Scientist: An arginine stands out at this site, a positive charge beside a largely helical surface rich in methionine and leucine. The target is a Tim10-like domain-containing protein from a diatom (Bacillariophyta), possibly just one domain of it.

Target sequence: MASAAIQAQANALNAKMEGEASKMLDEVERVWMRKVAKQSFACAVKCYDKAGTSGPAESLEACTRSCQAPYQQSSNLVQQEVAQFQNRLNRNMQECQEKARDMIRPGTENDSYAMSKVETALITCMEKQVNEHIKLLNPMKERITSVLKNYQ

Starting nanobody: QVQLVESGGGSVQAGGSLRLSCAASGYSFFFFDTAWFRQAPGKGDERVAVINPTGTSTNYADSVKGRFTISQDNAKNTVYLQMNSLKPEDTALYYCASVVLLDDIELPFNWGQGTQVTVSS

Computed backbone of the complex, before any changes:
């Protein structure tokens, strides 16, 4: 088992990364996505005004579907950005694991000093990756919001 | 603080199926592999399945290959273990853990209390 101190450090790094990413994504949802959603609903109201009680059902459905396109595109963009960020982070964390694995020799698992060095190298690498990826959150937000501004 | 909570255990007849869930609080991005372990009475822990953070790589113990499937739903921060064609020897306490695997060396970082699975003949 990893030492209790290393377990605590790894858990704290994970919580830090999640907390910072969630803060940025919450802002995107509250400040930007809600505006796009509101515009989509206002658009749909106009579809019903136009159709009244005599407009064809197919035309009404097509109109309301068209109204939802900006929100769907915005949601897809956010999902793509999150997926790309997650994939990058996971690749770099995998590299940390590979570096730690390269420190393993026959008998390392029975040598507490050697295992302590492996664990420390792992957590130090992970900390660096978390700190670097936190710096990427603002450029990510800027890419998202620059596109979402076009729907206002 | 990360917490892992297992659910979905229970009693089932041989040949039956169960789906276990491993829910992680506070995770939006998985750093670690997630593994399912089982501990039968009087035996040590056996790693039965592992999934990487993106869900693109899985591995299984020989004893469960073809019968168990590990999967994840990142939107719900949940990892699943679908267990089919259950046998009495699958009876064990099943728990999930966040792990780093260095070849044969397992470094668990978090693990839950487990959920009991009992398979009667």
């Amino acid at each position: 088992m990893a030492s209790a101190a290393i377990q605590a450090q790894a858990n704290a790094l994970n919580a830090k990364m999640e907390g910072e990413a969630s803060k940025m994504l919450d802002e995107v949802e509250r400040v930007w996505m809600r505006k796009v959603a509101k515009q989509s609903f206002a658009c749909a109201v106009k579809c019903y005004d136009k159709a009244g009680t005599s407009g064809p059902a197919e035309s009404l459905e097509a109109c309301t579907r068209s109204c939802q396109a900006p929100y769907q595109q915005s949601s897809n963009l956010v999902q793509q950005e999150v997926a790309q960020f997650q994939n990058r982070l996971n690749r770099n964390m995998q590299e940390c694991q590979e570096k730690a694995r390269d420190m393993i020799r026959p008998g390392t698992e029975n040598d507490s000093y050697a295992m302590s060095k492996v664990e420390t190298a792992l957590i130090t690498c992970m900390e660096k990756q978390v700190n670097e990826h936190i710096k990427l959150l603002n450029p990510m937000k800027e890419r998202i919001t620059s596109v979402l501004k076009n729907y206002q | 603080q990360v917490q892992l909570v297992e659910s979905g255990g229970g009693s089932v007849q041989a040949g039956g199926s169960l789906r276990l869930s491993c829910a992680a609080s506070g995770y939006s991005f998985f750093f670690f592999d997630t593994a399912w372990f089982r501990q039968a009475p009087g035996k040590g822990d056996e790693r039965v399945a592992v999934i990487n953070p993106t869900g693109t790589s899985t591995n299984y113990a020989d004893s469960v290959k073809g019968r168990f499937t590990i999967s994840q739903d990142n939107a719900k921060n949940t990892v699943y273990l679908q267990m089919n064609s259950l046998k009495p020897e699958d009876t064990a306490l099943y728990y999930c853990a966040s792990v780093v695997l260095l070849d044969d060396i397992e470094l668990p970082f978090n693990w839950g209390q487990g959920t009991q699975v009992t398979v009667s003949s």

Colleague: That arginine is the target's R101, counting sequentially along each chain rather than by an antibody scheme. All structures and outcomes here are computed predictions, untested by experiment.

Scientist: What does the binder mutation V99I, in CDR3, do?

Colleague: Predicted affinity rises. Neither valine nor isoleucine keeps steady contact with the target, and binder S28 loses its packing against target E18, so the contacts don't explain the gain. I99 joins the parent sequence, the best design so far, from which each variant is made.

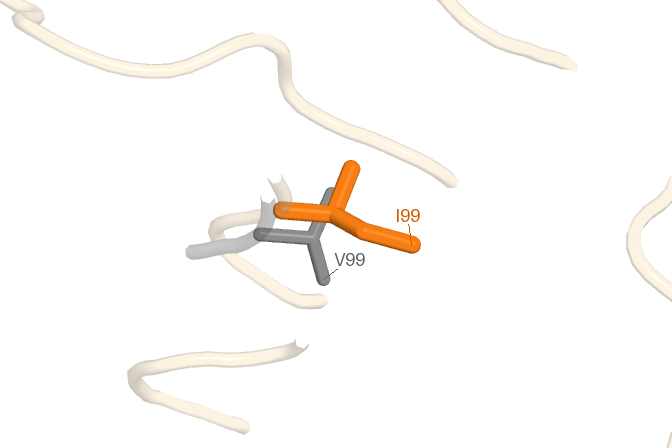
V99I, with no target residue near enough to draw; close-ups show the old side chain in gray, the new in orange and target residues in blue. Throughout, dashed lines are the polar contacts of just the one model drawn; a bond that most other predictions lack is treated as absent in the text.

Scientist: And L101Q, in the same loop?

Colleague: It brings a large predicted loss. The binder's L101 makes a backbone hydrogen bond to target R101, while glutamine makes no lasting contact. Leucine may help hold the loop in shape for that bond, and it stays.

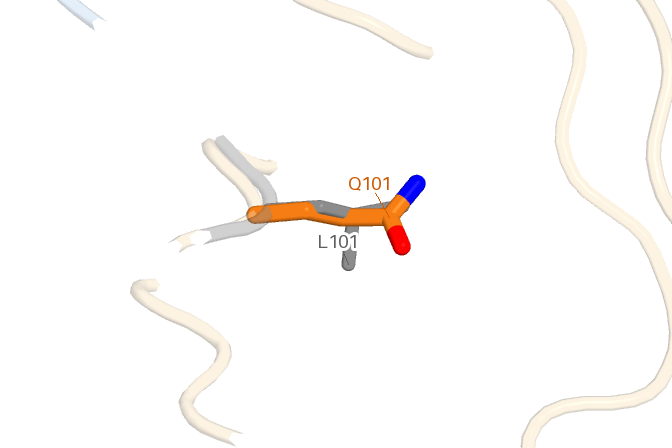
L101Q, with no target residue close enough to show.

Scientist: How does L107V fare, further along CDR3?

Colleague: The modelled interaction gets weaker. Leucine only grazes target M115 and E119, whereas valine rests against E119. That contact doesn't account for the loss; perhaps the shorter, branched side chain suits the loop less well.

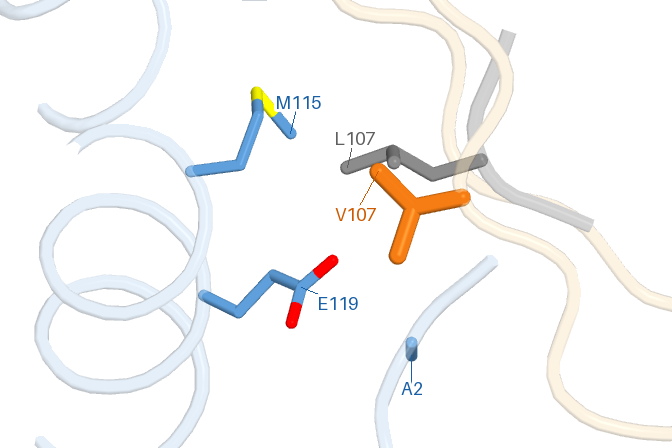
L107V with target A2, M115 and E119.

Scientist: What about I105G in CDR3?

Colleague: Predicted affinity falls sharply. Isoleucine nestles against target I104, E109 and M115, and with glycine the binder cannot be placed reliably. Removing the side chain probably costs nonpolar packing and loosens the loop.

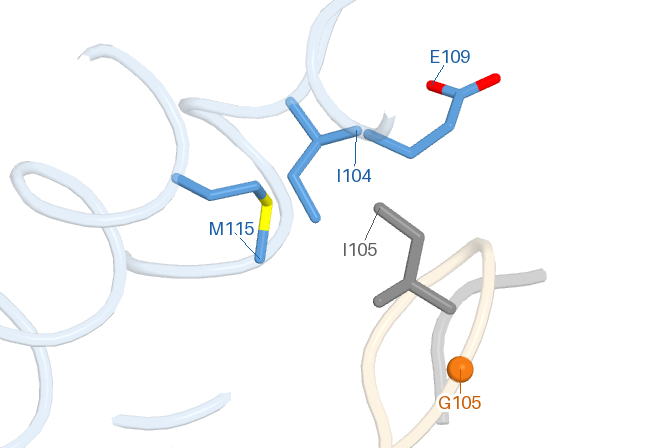
I105G with target I104, E109 and M115.

Scientist: And glycine at another CDR3 position, P108G?

Colleague: The prediction is essentially unchanged. Proline lies against target M1, while glycine forms a hydrogen bond between its backbone and that of target A2. One contact may offset the other, and the parent sequence keeps proline.

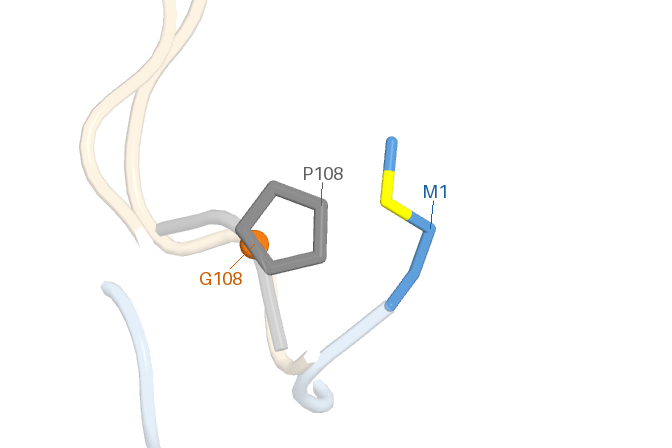
P108G beside target M1.

Scientist: What happens with L107H?

Colleague: That variant is much less likely to bind, by the model. Leucine's light touch on target M115 and E119 gives way to an uncertain binding position. Taken with valine, this suggests leucine's shape matters more than its sparse contacts imply.

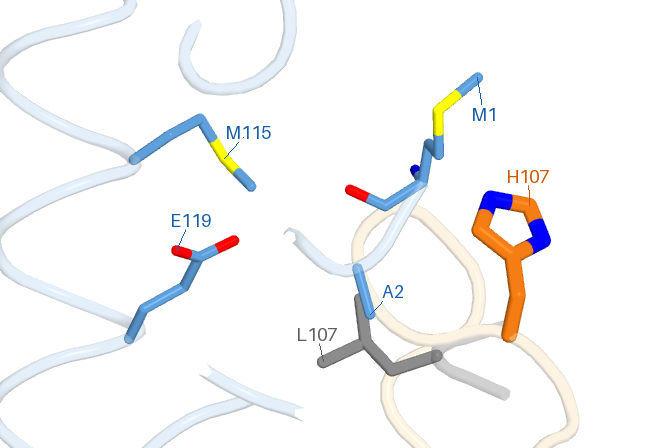
L107H with target M1, A2, M115 and E119.

Scientist: Over in CDR1, what does S28P do?

Colleague: The predicted effect is neutral. Serine brushes target E18, S22 and Q86, and proline sits against E18. The position seems to tolerate the rigid ring without profiting from it, so serine remains.

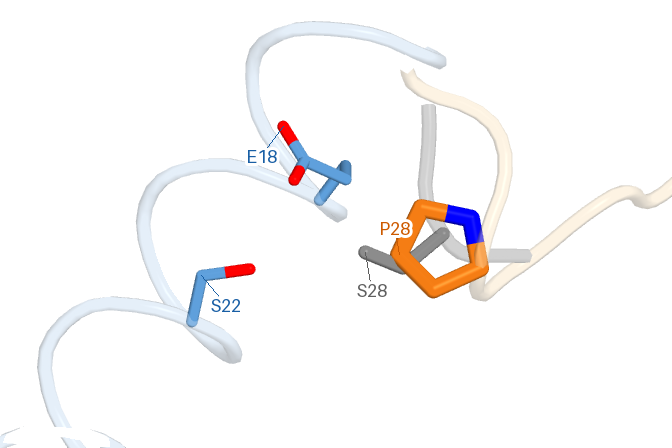
S28P with target E18 and S22.

Scientist: And D103L in CDR3?

Colleague: The predicted effect is strongly negative. Aspartate lies against target R101 and forms a salt bridge with it; with leucine, no dependable arrangement emerges. Leucine cannot pair with a positive charge, which plausibly explains the loss.

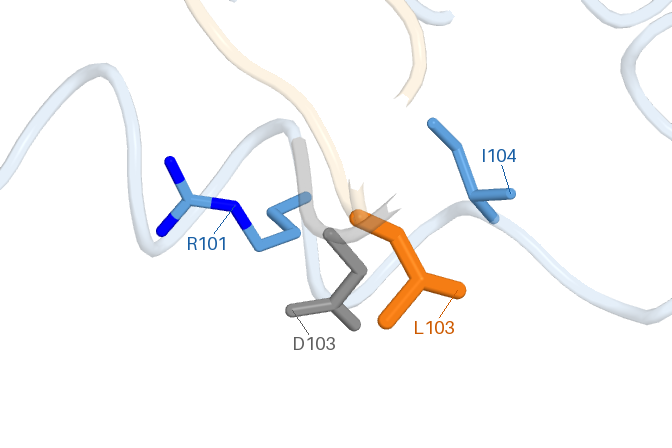
D103L with target R101 and I104.

Scientist: What comes of P108D?

Colleague: A predicted gain. Proline's packing on target M1 is replaced by a backbone hydrogen bond to target Q7. Elsewhere, binder E106 bonds backbone to backbone with M1, and binder L107 and P53 gain packing on target A2 and Q94, respectively. Glycine gives no such benefit, so removing proline seems insufficient; aspartate may favor a better loop arrangement. D108 joins I99 in the parent sequence.

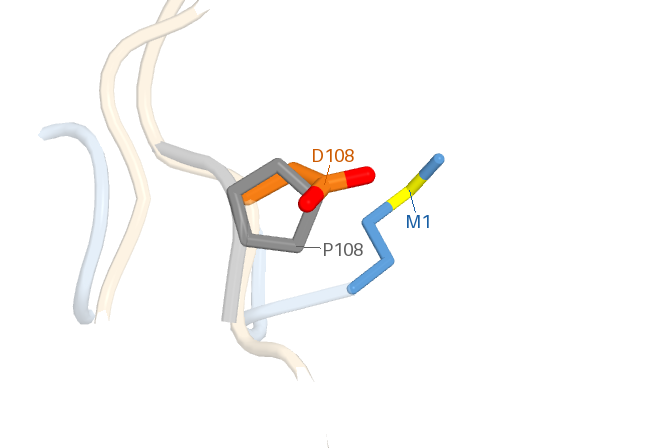
P108D beside target M1.

Scientist: How about L102R, also in CDR3?

Colleague: The modelled interaction gets much weaker. Leucine fits against target A100, R101 and I104, but the arginine variant has no trustworthy placement. It probably spoils a nonpolar contact while bringing positive charge near R101.

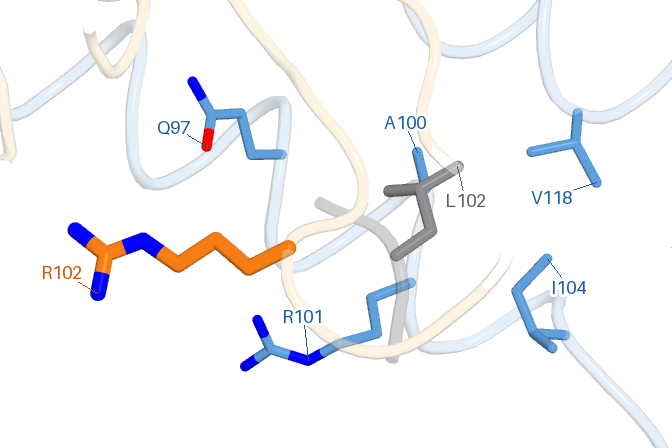
L102R laid onto the parent's pose, with target Q97, A100, R101, I104 and V118.

Scientist: What does L107D do?

Colleague: Predicted affinity drops steeply. In this parent sequence leucine packs against target A2, whereas aspartate sits near the like charge of target E119. Binder P53 also loses its packing with target Q94, and binder I105 with target I104. Repulsion probably adds to the cost of replacing leucine, which valine and histidine also incur.

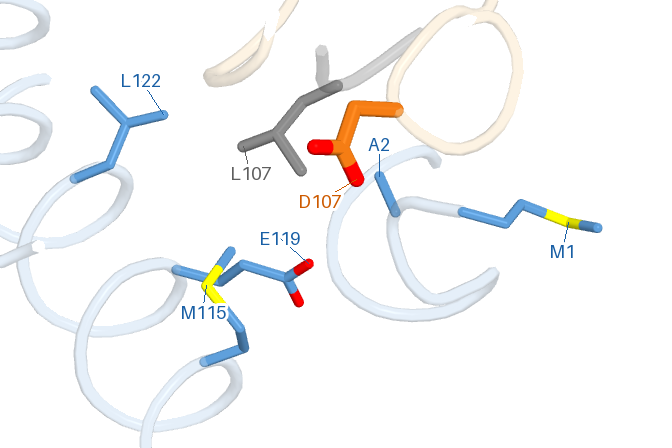
L107D with target M1, A2, M115, E119 and L122.

Scientist: And aspartate at 102, L102D?

Colleague: The predicted loss is large. Leucine's contacts with target A100, R101 and I104 give way to an unresolved binding position. Since both charges fare badly, even the one complementary to R101, the likely requirement is nonpolar packing.

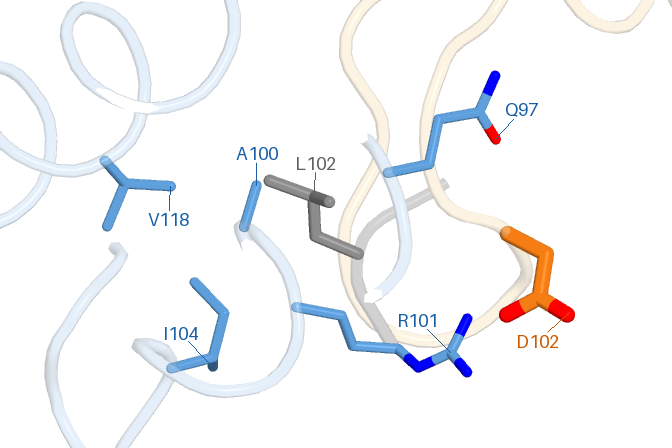
L102D laid onto the parent's pose, with target Q97, A100, R101, I104 and V118.

Scientist: What about reversing a charge in CDR1, with D33K?

Colleague: By the model, the variant is far less likely to bind. Aspartate only skims target Q97, yet with lysine the complex has no reliable geometry. So faint a contact doesn't explain this, and aspartate stays.

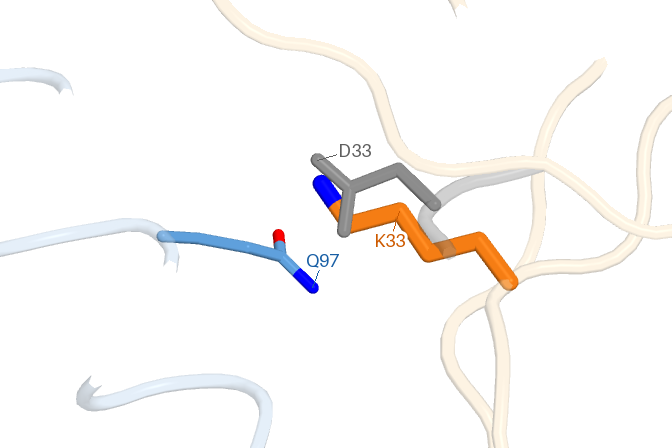
D33K beside target Q97.

Scientist: And Y27V in that loop?

Colleague: The predicted effect is negative. In the parent sequence, tyrosine leans on target E18 and A21, while valine only just reaches E18 and Q86. It is probably too short to cover the helix surface as the ring does.

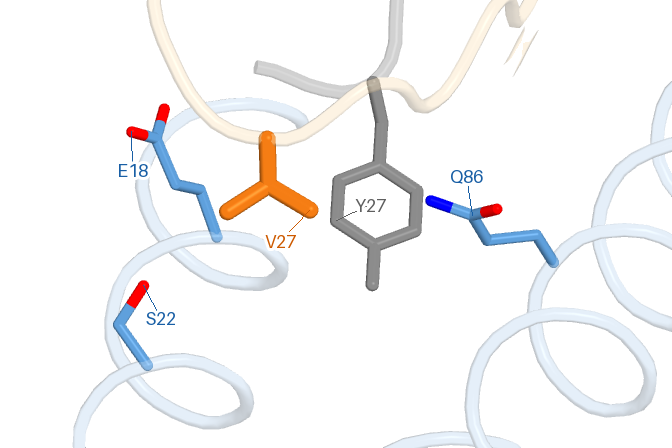
Y27V, with the old binder laid onto the new pose, near target E18, S22 and Q86.

Scientist: What does P53V do in CDR2?

Colleague: Predicted affinity rises markedly. Proline packs against target N90 and Q94, with a backbone hydrogen bond to N90. Valine loses that bond but keeps the packing and extends it to target M93. Binder F29 gains a backbone hydrogen bond to target N14, while binder T54 and N74 settle against target Q94 and Q86, respectively. A branched nonpolar side chain seems to seat this face better, and V53 enters the parent sequence.

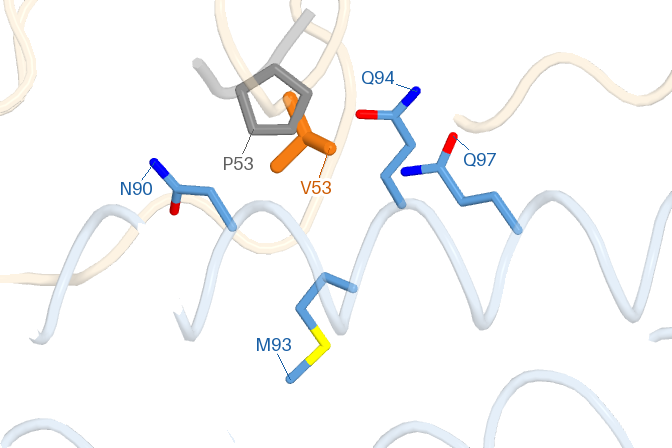
P53V with target N90, M93, Q94 and Q97.

Scientist: How does F31W fare in CDR1?

Colleague: It gives a large predicted loss. Phenylalanine occupies a mostly nonpolar pocket of target L13, N14, M17, L89, M93, M126 and V130. Tryptophan touches the same residues and adds a backbone hydrogen bond to target Q97. However, binder F29 loses packing with target E18, and binder T54 loses its N90 packing and Q94 hydrogen bond. The larger ring may fit only by displacing neighboring parts of the binder.

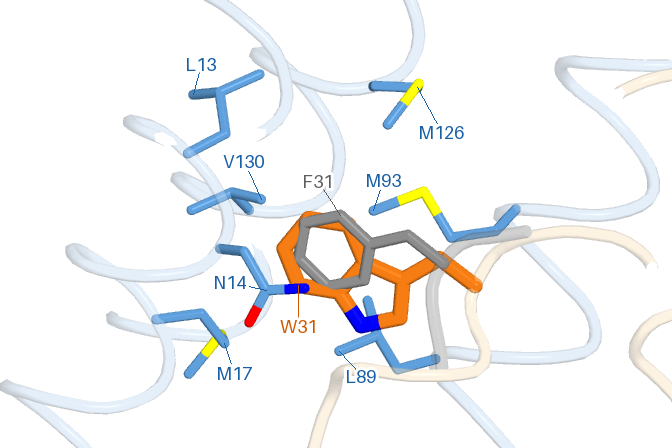
F31W among target L13, N14, M17, L89, M93, M126 and V130.

Scientist: And V100N in CDR3?

Colleague: The modelled interaction weakens greatly. Valine contacts target Q97 and L122; asparagine keeps Q97 and hydrogen-bonds to it, but loses L122. The binder shifts, its Y27 meeting target V82 and its F30 meeting N14 and M93. Meanwhile binder F29 loses its N14 bond and L89 packing, and binder F31 leaves L13. A new polar bond apparently cannot repay the lost nonpolar fit.

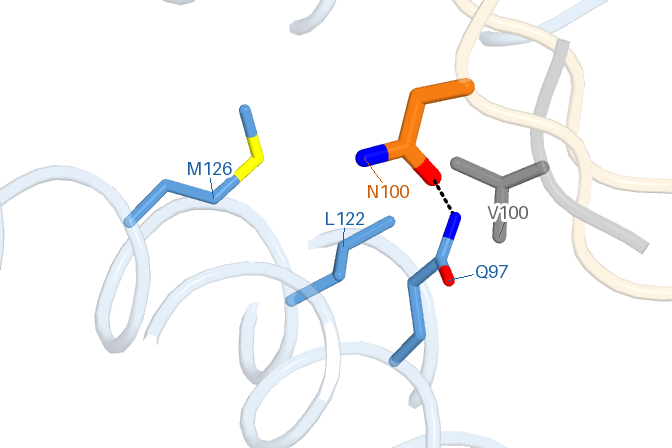
V100N with target Q97, L122 and M126.

Scientist: What about F31N?

Colleague: Predicted affinity falls a long way. Asparagine gives up the pocket packing for a backbone hydrogen bond to target N90. Binder Y27 and F30 find new contacts, but binder F29, V53 and T54 lose packing on target L89, Q94 and N90, respectively. Together with tryptophan, this suggests the pocket needs a nonpolar group of about phenylalanine's size.

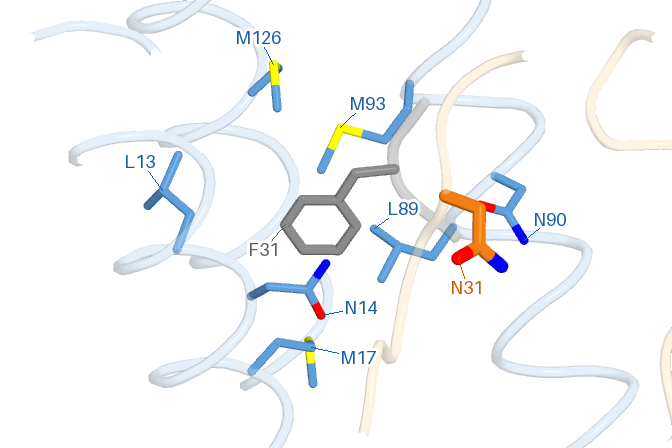
F31N among target L13, N14, M17, L89, N90, M93 and M126.

Scientist: Which design comes out best overall?

Colleague: The one carrying V99I, P108D and P53V. It has a confidently modelled interface and is predicted to bind far better than the starting nanobody.

Final sequence: QVQLVESGGGSVQAGGSLRLSCAASGYSFFFFDTAWFRQAPGKGDERVAVINVTGTSTNYADSVKGRFTISQDNAKNTVYLQMNSLKPEDTALYYCASIVLLDDIELDFNWGQGTQVTVSS

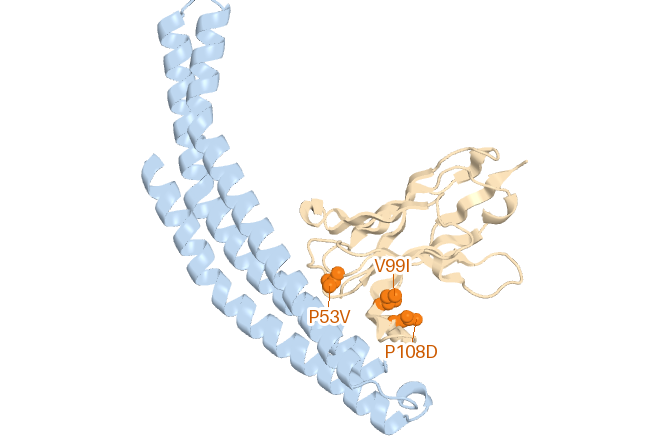
The final complex, with the target pale blue, the binder pale orange and the side chains changed from the start as orange spheres.

Scientist: So what does this target want from a binder?

Colleague: The predictions favor nonpolar side chains of well-matched size. On the binder, that means phenylalanine at 31 for the pocket, valine at 53 against target M93, valine at 100 against target L122, and L102 and I105 around target I104. Binder F29, F32 and F109 also pack against the helices, though no variant probes them.

They also favor the binder's Y27, D33, I99, L101, L107 and D108, some for reasons the contacts leave unclear. Aspartate is preferred to leucine at 103, beside target R101, although the final model shows packing there without the initial salt bridge.

They disfavor charge at binder position 102, an acid at 107 near target E119, a larger ring at 31, and trading nonpolar packing at 31 or 100 for a hydrogen bond.